# Mutating a minibinder against a MerR-type HTH protein

The starting design was an 80-residue minibinder that used its first two helices to contact a largely helical surface of an HTH merR-type domain-containing protein from Lactobacillaceae. All structures and effects described here are predicted; none comes from experiment.

Target sequence: MTNGTRSDFQEMFHKGQLTIGISELSRMTGVSPRQLRYWQKKGYIIPKNQDEPGRARIYNMRMVIKAAAMSNLLQTGYTLKAAAAQVDERMQPAQTMYHVLFDRYQGFEVADNGEILVDLGPFDPDPTQELYAKLVDNQAKFELKSKE

Starting design: MNKKALLKFFMYFVKAVIYLTGIDPDSSEEQIEYTKKQLKNIAKLIVEKYGDDDEDDDDKEEVLKEMDEAVDEIFDELKQ

A model of the two together, with the target as the first chain:
């Protein structure tokens, strides 16, 4: 079975091991540490360790992406509030969809007829079955297969 | 993180930034060039931060070249 492996995506996003501090975030985005602290105060960026006061702040790569996009929009003339609003609006549906897919995706199989079945893991209501997704006439369909 | 994983991660990062900023074929050349520079700088920092410390400098330079080329290709395809 050939697939884009679950472990690569899960390690990058799920385990949180891709983190940076505020000075690295500043270097990546071109936003000064003072401005980034202000963005954090306003809730535009959220450190991974927000519940641990007194510790140096660390940020996951999703916050790096958000800060980079906000910095880009500021450069093109957006106000800070407008840049944050646009990035939040665009992140929310995609972030939810991505998290669902990242959390569920196990790989894919190519059936004998050439059909690609995306393995989405055990079906929560009945874990003896595995949930698959496929495209039929360019429309997504779900399919359950017994694991036994 | 090995070279293929770094490149895949960076490509996701590039596509996310393009989507979040709303860059499209009608975006100004100034915004496009600023964004390409921003992403290439981020590539350098990603390799610096998340590259395998045991890899030699030539391997890191090769990955950065691939990342730079991928940024250029994505934006070239965007403008078509």
């Amino acid at each position: 079975m050939t697939n884009g492996t679950r472990s690569d995506f899960q390690e990058m996003f799920h385990k949180g091991q891709l983190t940076i501090g505020i000075s690295e975030l500043s270097r990546m985005t071109g936003v000064s540490p003072r401005q980034l602290r202000y963005w954090q105060k306003k809730g535009y960026i959220i450190p991974k360790n927000q519940d641990e006061p007194g510790r140096a702040r660390i940020y996951n790569m999703r916050m790096v992406i958000k800060a980079a996009a906000m910095s880009n929009l500021l450069q093109t003339g957006y106000t800070l509030k407008a840049a944050a609003a646009q990035v939040d609006e665009r992140m929310q549906p995609a972030q939810t969809m991505y998290h669902v897919l990242f959390d569920r995706y196990q790989g894919f199989e190519v059936a004998d007829n050439g059909e690609i079945l995306v393995d989405l893991g055990p079906f929560d209501p009945d874990p003896t079955q595995e949930l698959y997704a496929k495209l039929v006439d360019n429309q997504a369909k779900f399919e359950l297969k017994s694991k036994e | 993180m090995n070279k293929k994983a770094l490149l895949k991660f960076f490509m996701y990062f590039v596509k996310a930034v393009i989507y979040l900023t709303g860059i499209d074929p009608d975006s100004s050349e100034e915004q496009i060039e600023y964004t390409k520079k921003q992403l290439k700088n981020i590539a350098k920092l990603i390799v610096e931060k998340y590259g395998d410390d045991d890899e030699d400098d030539d391997d890191k330079e090769e990955v950065l070249k691939e990342m730079d080329e991928a940024v250029d290709e994505i934006f070239d395809e965007l403008k078509q």

In binder helix 1, F9, Y12, F13 and A16 covered a hydrophobic patch formed by target F13, L18, M61, V64 and I65, while Y19, L20 and T21 sat near target A69, N72 and R90. Helix 2 was more polar: binder Q31, T35 and Q38 hydrogen-bonded to target N72, and binder E48 and K49 formed salt bridges with target R27 and E24, respectively. Between these groups, binder I42 and L45 rested against target M28.

Each variant was made from, and compared with, the best design so far, called the incumbent. Mutations always refer to the binder.

## F9K/T21S/Y50I

Binder F9 lay against target F13, L18 and M61, and T21 against target A69, N72 and L73. Y50 covered target L18 and M61 and hydrogen-bonded to the target's T19 backbone. The variant was a poorer predicted binder. K9 and I50 only grazed the target, and S21 retained just target N72. Removing aromatic rings from the hydrophobic patch probably contributed, although the mutations could not be separated.

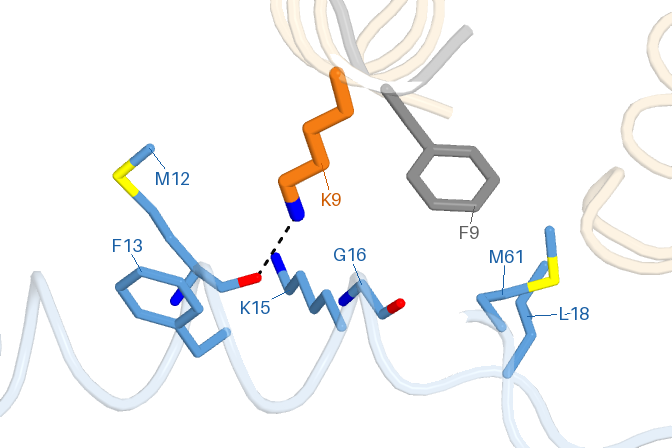
F9K near target F13, L18 and M61, with the old side chain gray, the new one orange and target residues blue. These views use one predicted model apiece and draw its polar contacts as dashes; a bond that most other predictions lack is treated as absent in the text.

## M1A/A5H/Y50N

Binder M1 touched target L18, A5 had no stable partner, and Y50 spanned target L18, T19 and M61. Mutating them together was predicted to impair binding. A1 lost contact, H5 brushed target T5, and N50 scarcely reached target L18. The shorter side chains at 1 and 50 presumably left that leucine poorly covered.

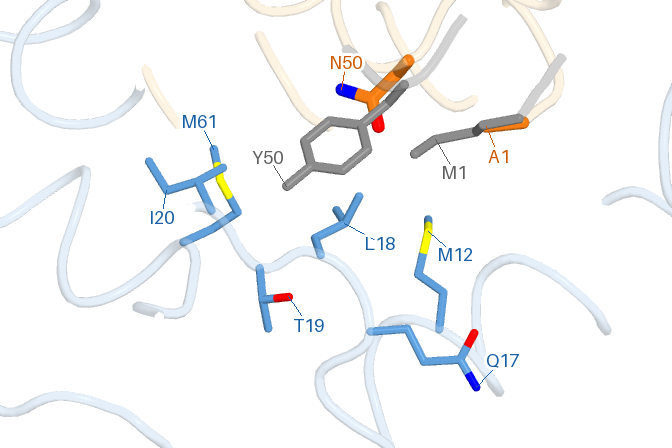
Y50N and M1A with target M12, L18, T19 and M61.

## Y12S/L20V/Q31E

Binder Y12 contacted target F13, L20 nestled among target A69, V87, R90 and M91, and Q31 hydrogen-bonded to target N72. This combination was predicted to be severely damaging. S12 exchanged aromatic packing for a hydrogen bond to target Q10, V20 lost target R90, and E31 no longer bonded to target N72. Simultaneous losses across the interface may explain the size of the effect.

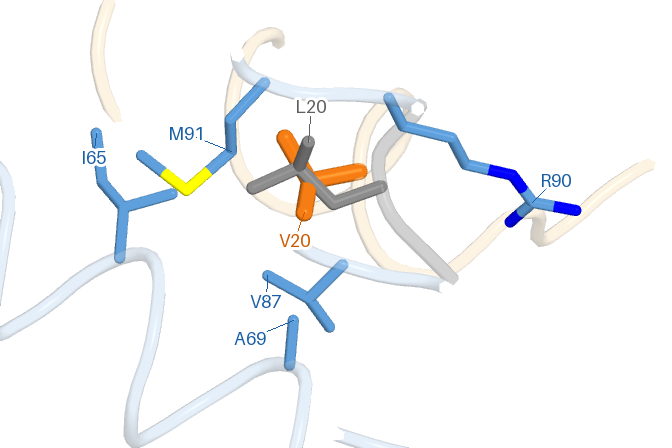
L20V among target I65, A69, V87, R90 and M91.

## Y34Q/Y50L

Binder Y34 rested on target N72 and Q75, and Y50 on target L18 and M61. Replacing both tyrosines gave a much poorer predicted binder. Q34 hardly met target Q75, while L50 kept target L18 but lost M61 and the bond to T19. Leucine preserves hydrophobicity but lacks tyrosine's reach and hydroxyl, a plausible part of the cost.

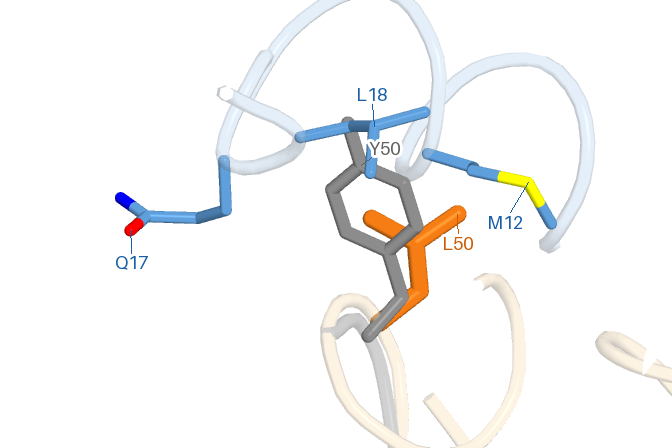
Y50L near target M12, Q17 and L18, with the old binder superposed on the new pose.

## F9L/V17A

Binder F9 contacted target F13, L18 and M61, whereas V17 only skimmed target I65 and A68. The pair was predicted to be damaging. L9 reached target F9, F13 and L18 but not M61, and A17 had no lasting contact. The smaller residues probably filled the hydrophobic interface less completely.

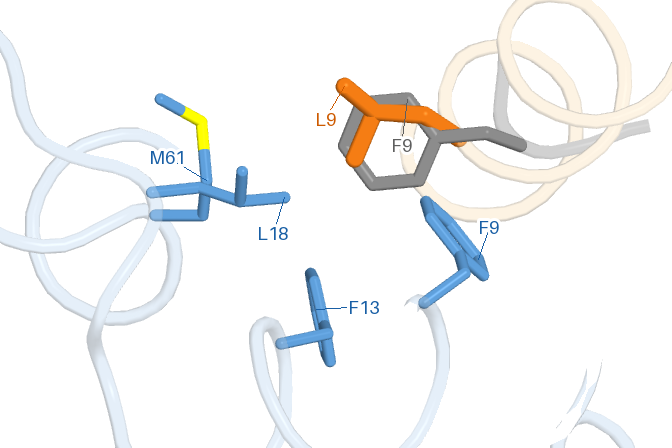
F9L among target F9, F13, L18 and M61, with the old binder superposed on the new pose.

## L20I/Q38I

Binder L20 occupied the pocket lined by target A69, V87, R90 and M91, and Q38 hydrogen-bonded to target N72 and the A68 backbone. These mutations were predicted to impair binding severely. The variant could not be placed reliably, so its contacts were unknown. Isoleucine cannot reproduce glutamine's side-chain hydrogen bonds, and its branch near the backbone may also have suited the pocket poorly.

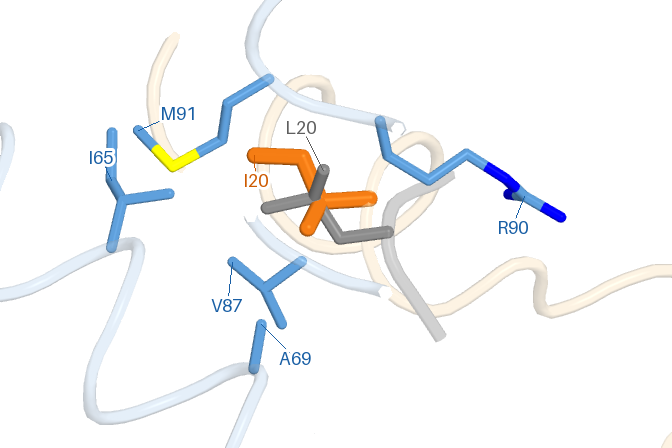
L20I with target I65, A69, V87, R90 and M91.

## K8E

Binder K8, early in helix 1, made no persistent contact with the target. Reversing its charge was predicted to improve binding, and the variant became the incumbent. E8 hydrogen-bonded to target S7 and lay against target F9, while binder Y12 gained contact with target F9 and I65. The carboxylate, a good hydrogen-bond acceptor, apparently helped secure the target's N-terminal segment.

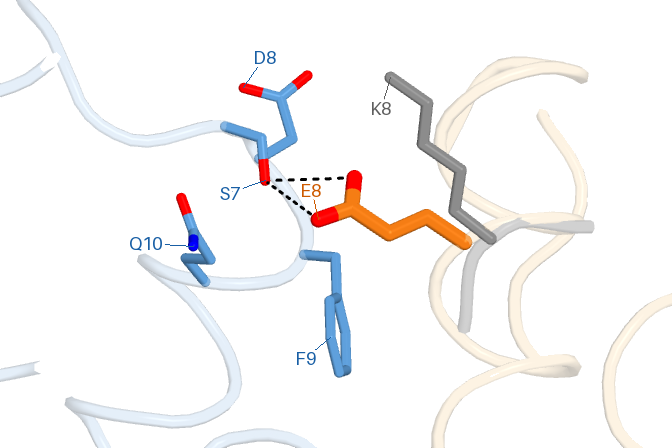
K8E beside target S7, D8, F9 and Q10.

## T21H

Binder T21, at the end of helix 1, sat against target A69, N72 and L73. Histidine here produced a far poorer predicted binder. The modelled placement was too uncertain to assign contacts, but the imidazole ring was probably too bulky for a position so close to the target helix.

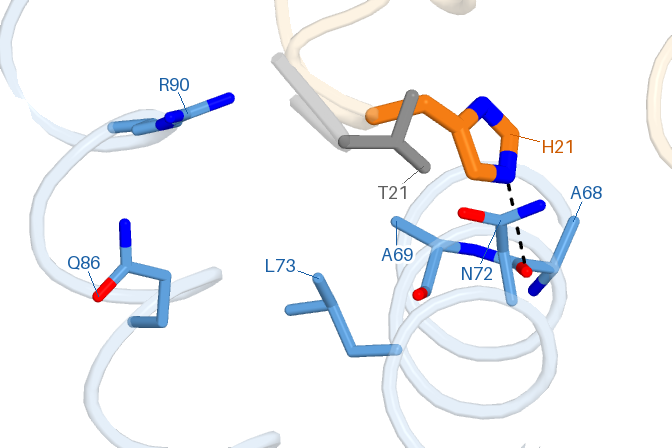
T21H near target A69, N72, L73 and R90.

## A16K/L45V

Binder A16 touched target I65, and L45, in helix 2, lay over target R27 and M28. The pair was predicted to be advantageous and was carried forward. K16 kept target I65, presumably through its aliphatic stem, and V45 added target E24 to the leucine's partners. Binder K49 also gained a bond to the target's T19 backbone. Compact valine may have let helix 2 settle more closely, but neither mutation was tested alone.

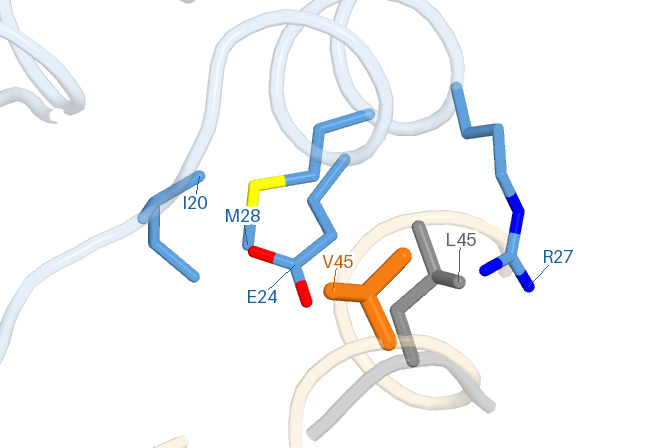
L45V with target I20, E24, R27 and M28.

## A5G/Y34N/I46L

Binder A5 lightly touched target S7, D8 and F9, and I46 grazed target M28. Y34 contacted target N72 and Q75 and bonded to the T29 backbone. The combination was predicted to be tolerated, with no clear gain, and was not retained. G5 stayed marginal and N34 only brushed target Q75, but L46 engaged target M28 more fully. Either that packing offset the loss, or Y34 mattered less than its contacts suggested.

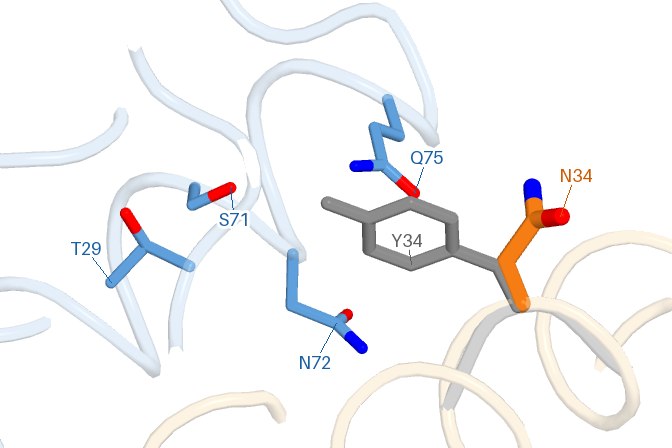
Y34N near target T29, S71, N72 and Q75.

## A5P/Y34L/V45S

Binder A5 bordered the target's N-terminal segment, Y34 spanned target T29, N72 and Q75, and V45 contacted target E24, R27 and M28. Predicted binding was impaired. P5 gained contact with target R6 and F9, but L34 kept only target Q75, S45 kept only target M28, and binder E8 lost its bond to target S7. Since losing Y34 had been tolerated once, reduced packing at 45 or disturbance of helix 1 by proline seemed likelier causes.

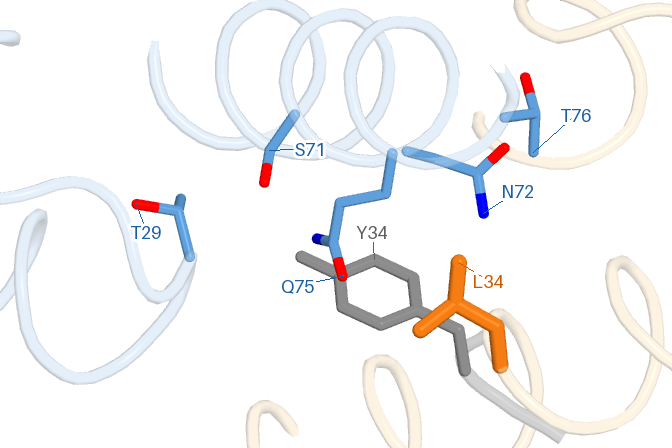
Y34L near target T29, N72, Q75 and T76.

## F13M/Y19F/T21A

Binder F13 covered target M61, V64 and I65. Y19 lay along target R90, Q95 and H99, hydrogen-bonding to Q95, and T21 touched target A69, N72 and L73. The variant was a better predicted binder and replaced the incumbent. M13 retained target I65, F19 retained target R90 and H99, and the A21 backbone bonded to target R90. Elsewhere, binder E8 gained target Q10 and L20 gained target I65. Smaller side chains may have seated helix 1 better, although the contacts did not clearly explain the gain.

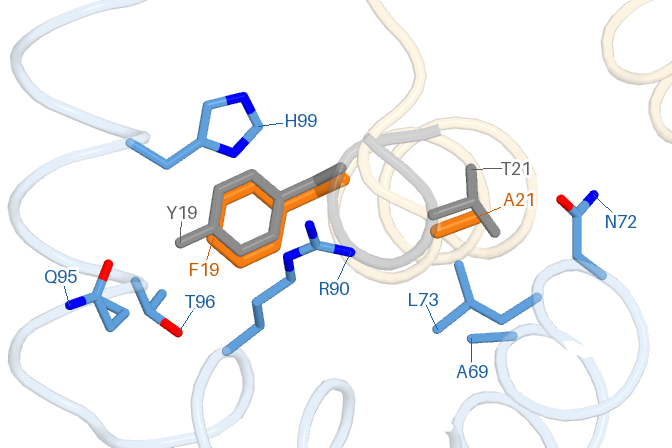
Y19F and T21A with target A69, N72, R90, Q95 and H99.

## E8K/K49Y

Binder E8 hydrogen-bonded to target S7 and Q10, while K49 formed a salt bridge with target E24 and bonded to the T19 backbone. Changing both was predicted to be damaging. K8 disengaged, and Y49 contacted target I20 and hydrogen-bonded to target E24 without a complementary charge. The reversal of the advantageous K8E probably contributed, leaving the cost of K49Y uncertain.

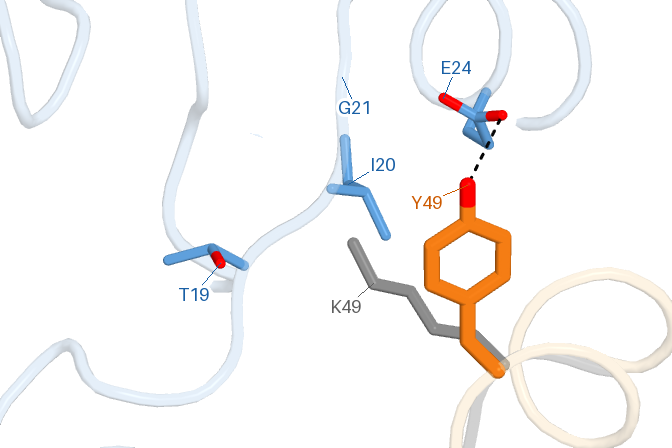
K49Y beside target T19, I20, G21 and E24.

## A21S

Binder A21 touched target N72 and bonded through its backbone to target R90. Serine was predicted to be neutral, and the incumbent kept alanine. S21 preserved the contact with target N72, though not the backbone bond. The site evidently had room for a small hydroxyl, which suggests that T21S was not the main liability in F9K/T21S/Y50I.

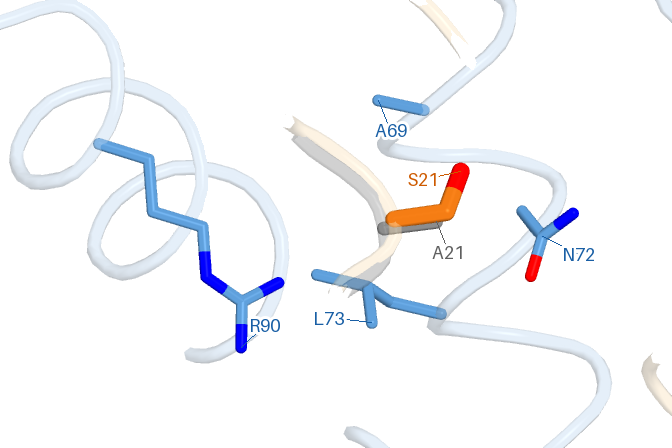
A21S near target A69, N72, L73 and R90.

## A5H/E8Y/Q31S

Binder A5 grazed target D8 and F9, E8 bonded to target S7 and Q10, and Q31 bonded to target N72 beside T76. The result was a poorer predicted binder. H5 met target S7 and Y8 met target Q10, but the glutamate's hydrogen bonds disappeared, and S31 scarcely reached its partners. The new packing apparently did not replace the polar interactions.

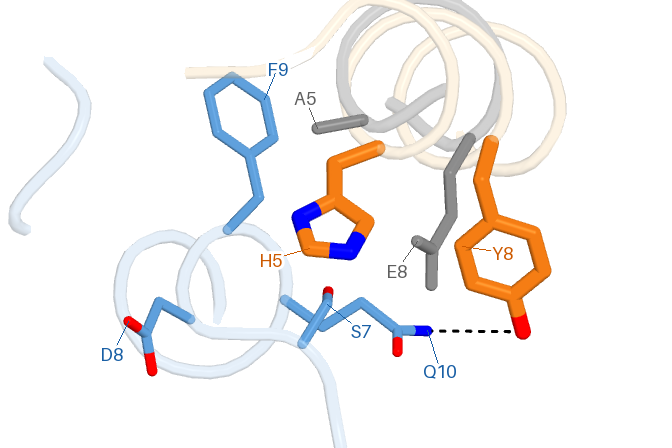
E8Y and A5H beside target S7, D8, F9 and Q10.

## K16E/V45M

Binder K16 rested against target I65, and V45 against target E24, R27 and M28. These mutations were predicted to impair binding. Both new residues kept the same partners, so their direct contacts offered no explanation. Binder Y34 and K49 did lose their bonds to the target backbone, hinting that methionine nudged helix 2, but the charge reversal could equally have been responsible.

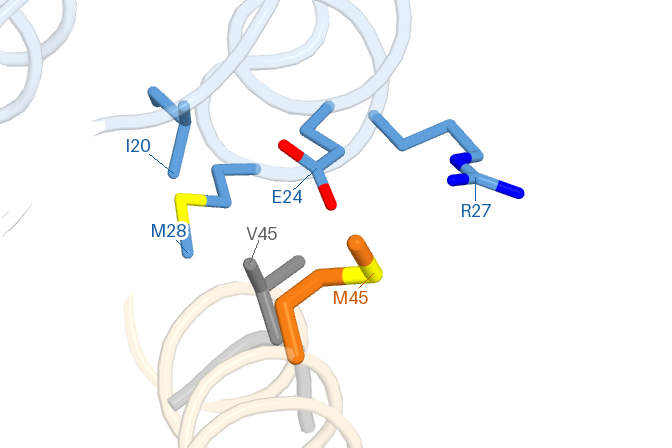
V45M with target I20, E24, R27 and M28.

## F19Y

Binder F19 lay against target R90 and H99. Restoring tyrosine left predicted binding essentially unchanged, and phenylalanine was kept. Y19 retained target R90 but not H99. The hydroxyl thus seemed unimportant, implying that the benefit of F13M/Y19F/T21A came mainly from one or both of the other mutations.

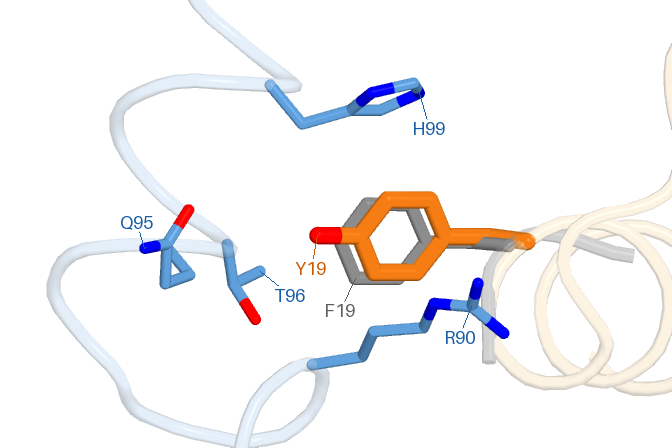
F19Y near target R90, Q95, T96 and H99.

## E8R/F9Q/A21E

Binder E8 bonded to target S7 and Q10, F9 contacted target F9, L18 and M61, and A21 sat against target N72. The combination was predicted to be severely damaging. The binder shifted: R8 only brushed target T5, Q9 left target L18 and M61, and E21 pressed against target A69 and N72. Lost anchoring at one end of helix 1 and added bulk at the other probably acted together.

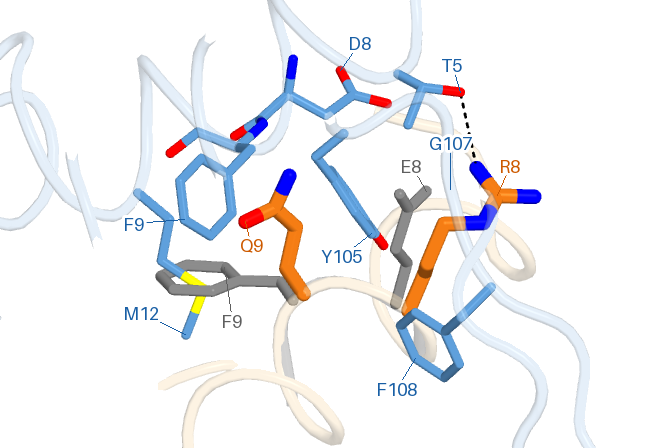
F9Q and E8R near target T5, D8, F9 and M12, with the old binder superposed on the new pose.

## The final design

The best design carried K8E/F13M/A16K/Y19F/T21A/L45V. It was a far better predicted binder than the starting design, and its interface was modelled with confidence.

Final design: MNKKALLEFFMYMVKKVIFLAGIDPDSSEEQIEYTKKQLKNIAKVIVEKYGDDDEDDDDKEEVLKEMDEAVDEIFDELKQ

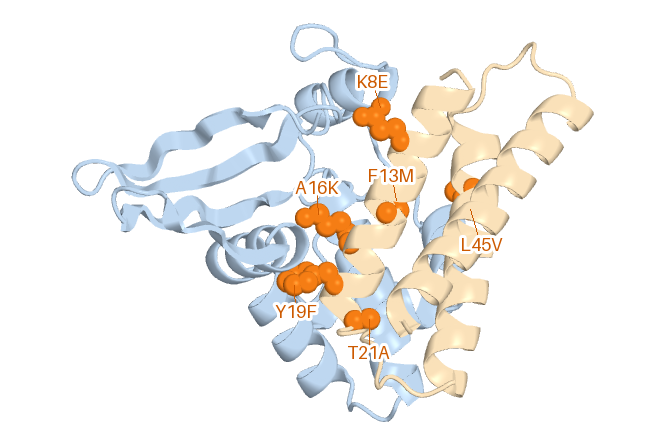
The final complex, with the target pale blue, the binder pale orange and side chains that differ from the start as orange spheres.

## What the target wants from a binder

The predictions favored hydrophobic anchors: aromatic binder F9 and Y50 around target L18, Y12 against target F9 and F13, and L20 among target I65, A69, R90 and M91. Every variant that replaced one of these was a poorer predicted binder, although each also carried other mutations.

The clearest individual preferences were for glutamate at binder position 8, facing target S7 and Q10, and a small residue such as alanine or serine at 21. Either phenylalanine or tyrosine served at 19, against target R90. Methionine at 13 and lysine at 16, both on target I65, and valine at 45, on target M28, were favored only within combinations, while Y34 appeared replaceable in one setting.

Along helix 2, the favored designs kept Q31, T35 and Q38 hydrogen-bonded to target N72, and E48 and K49 paired with target R27 and E24. The predictions argued against bulk at binder position 21, basic residues at 8, smaller or polar replacements for the hydrophobic anchors, and loss of the glutamines facing target N72.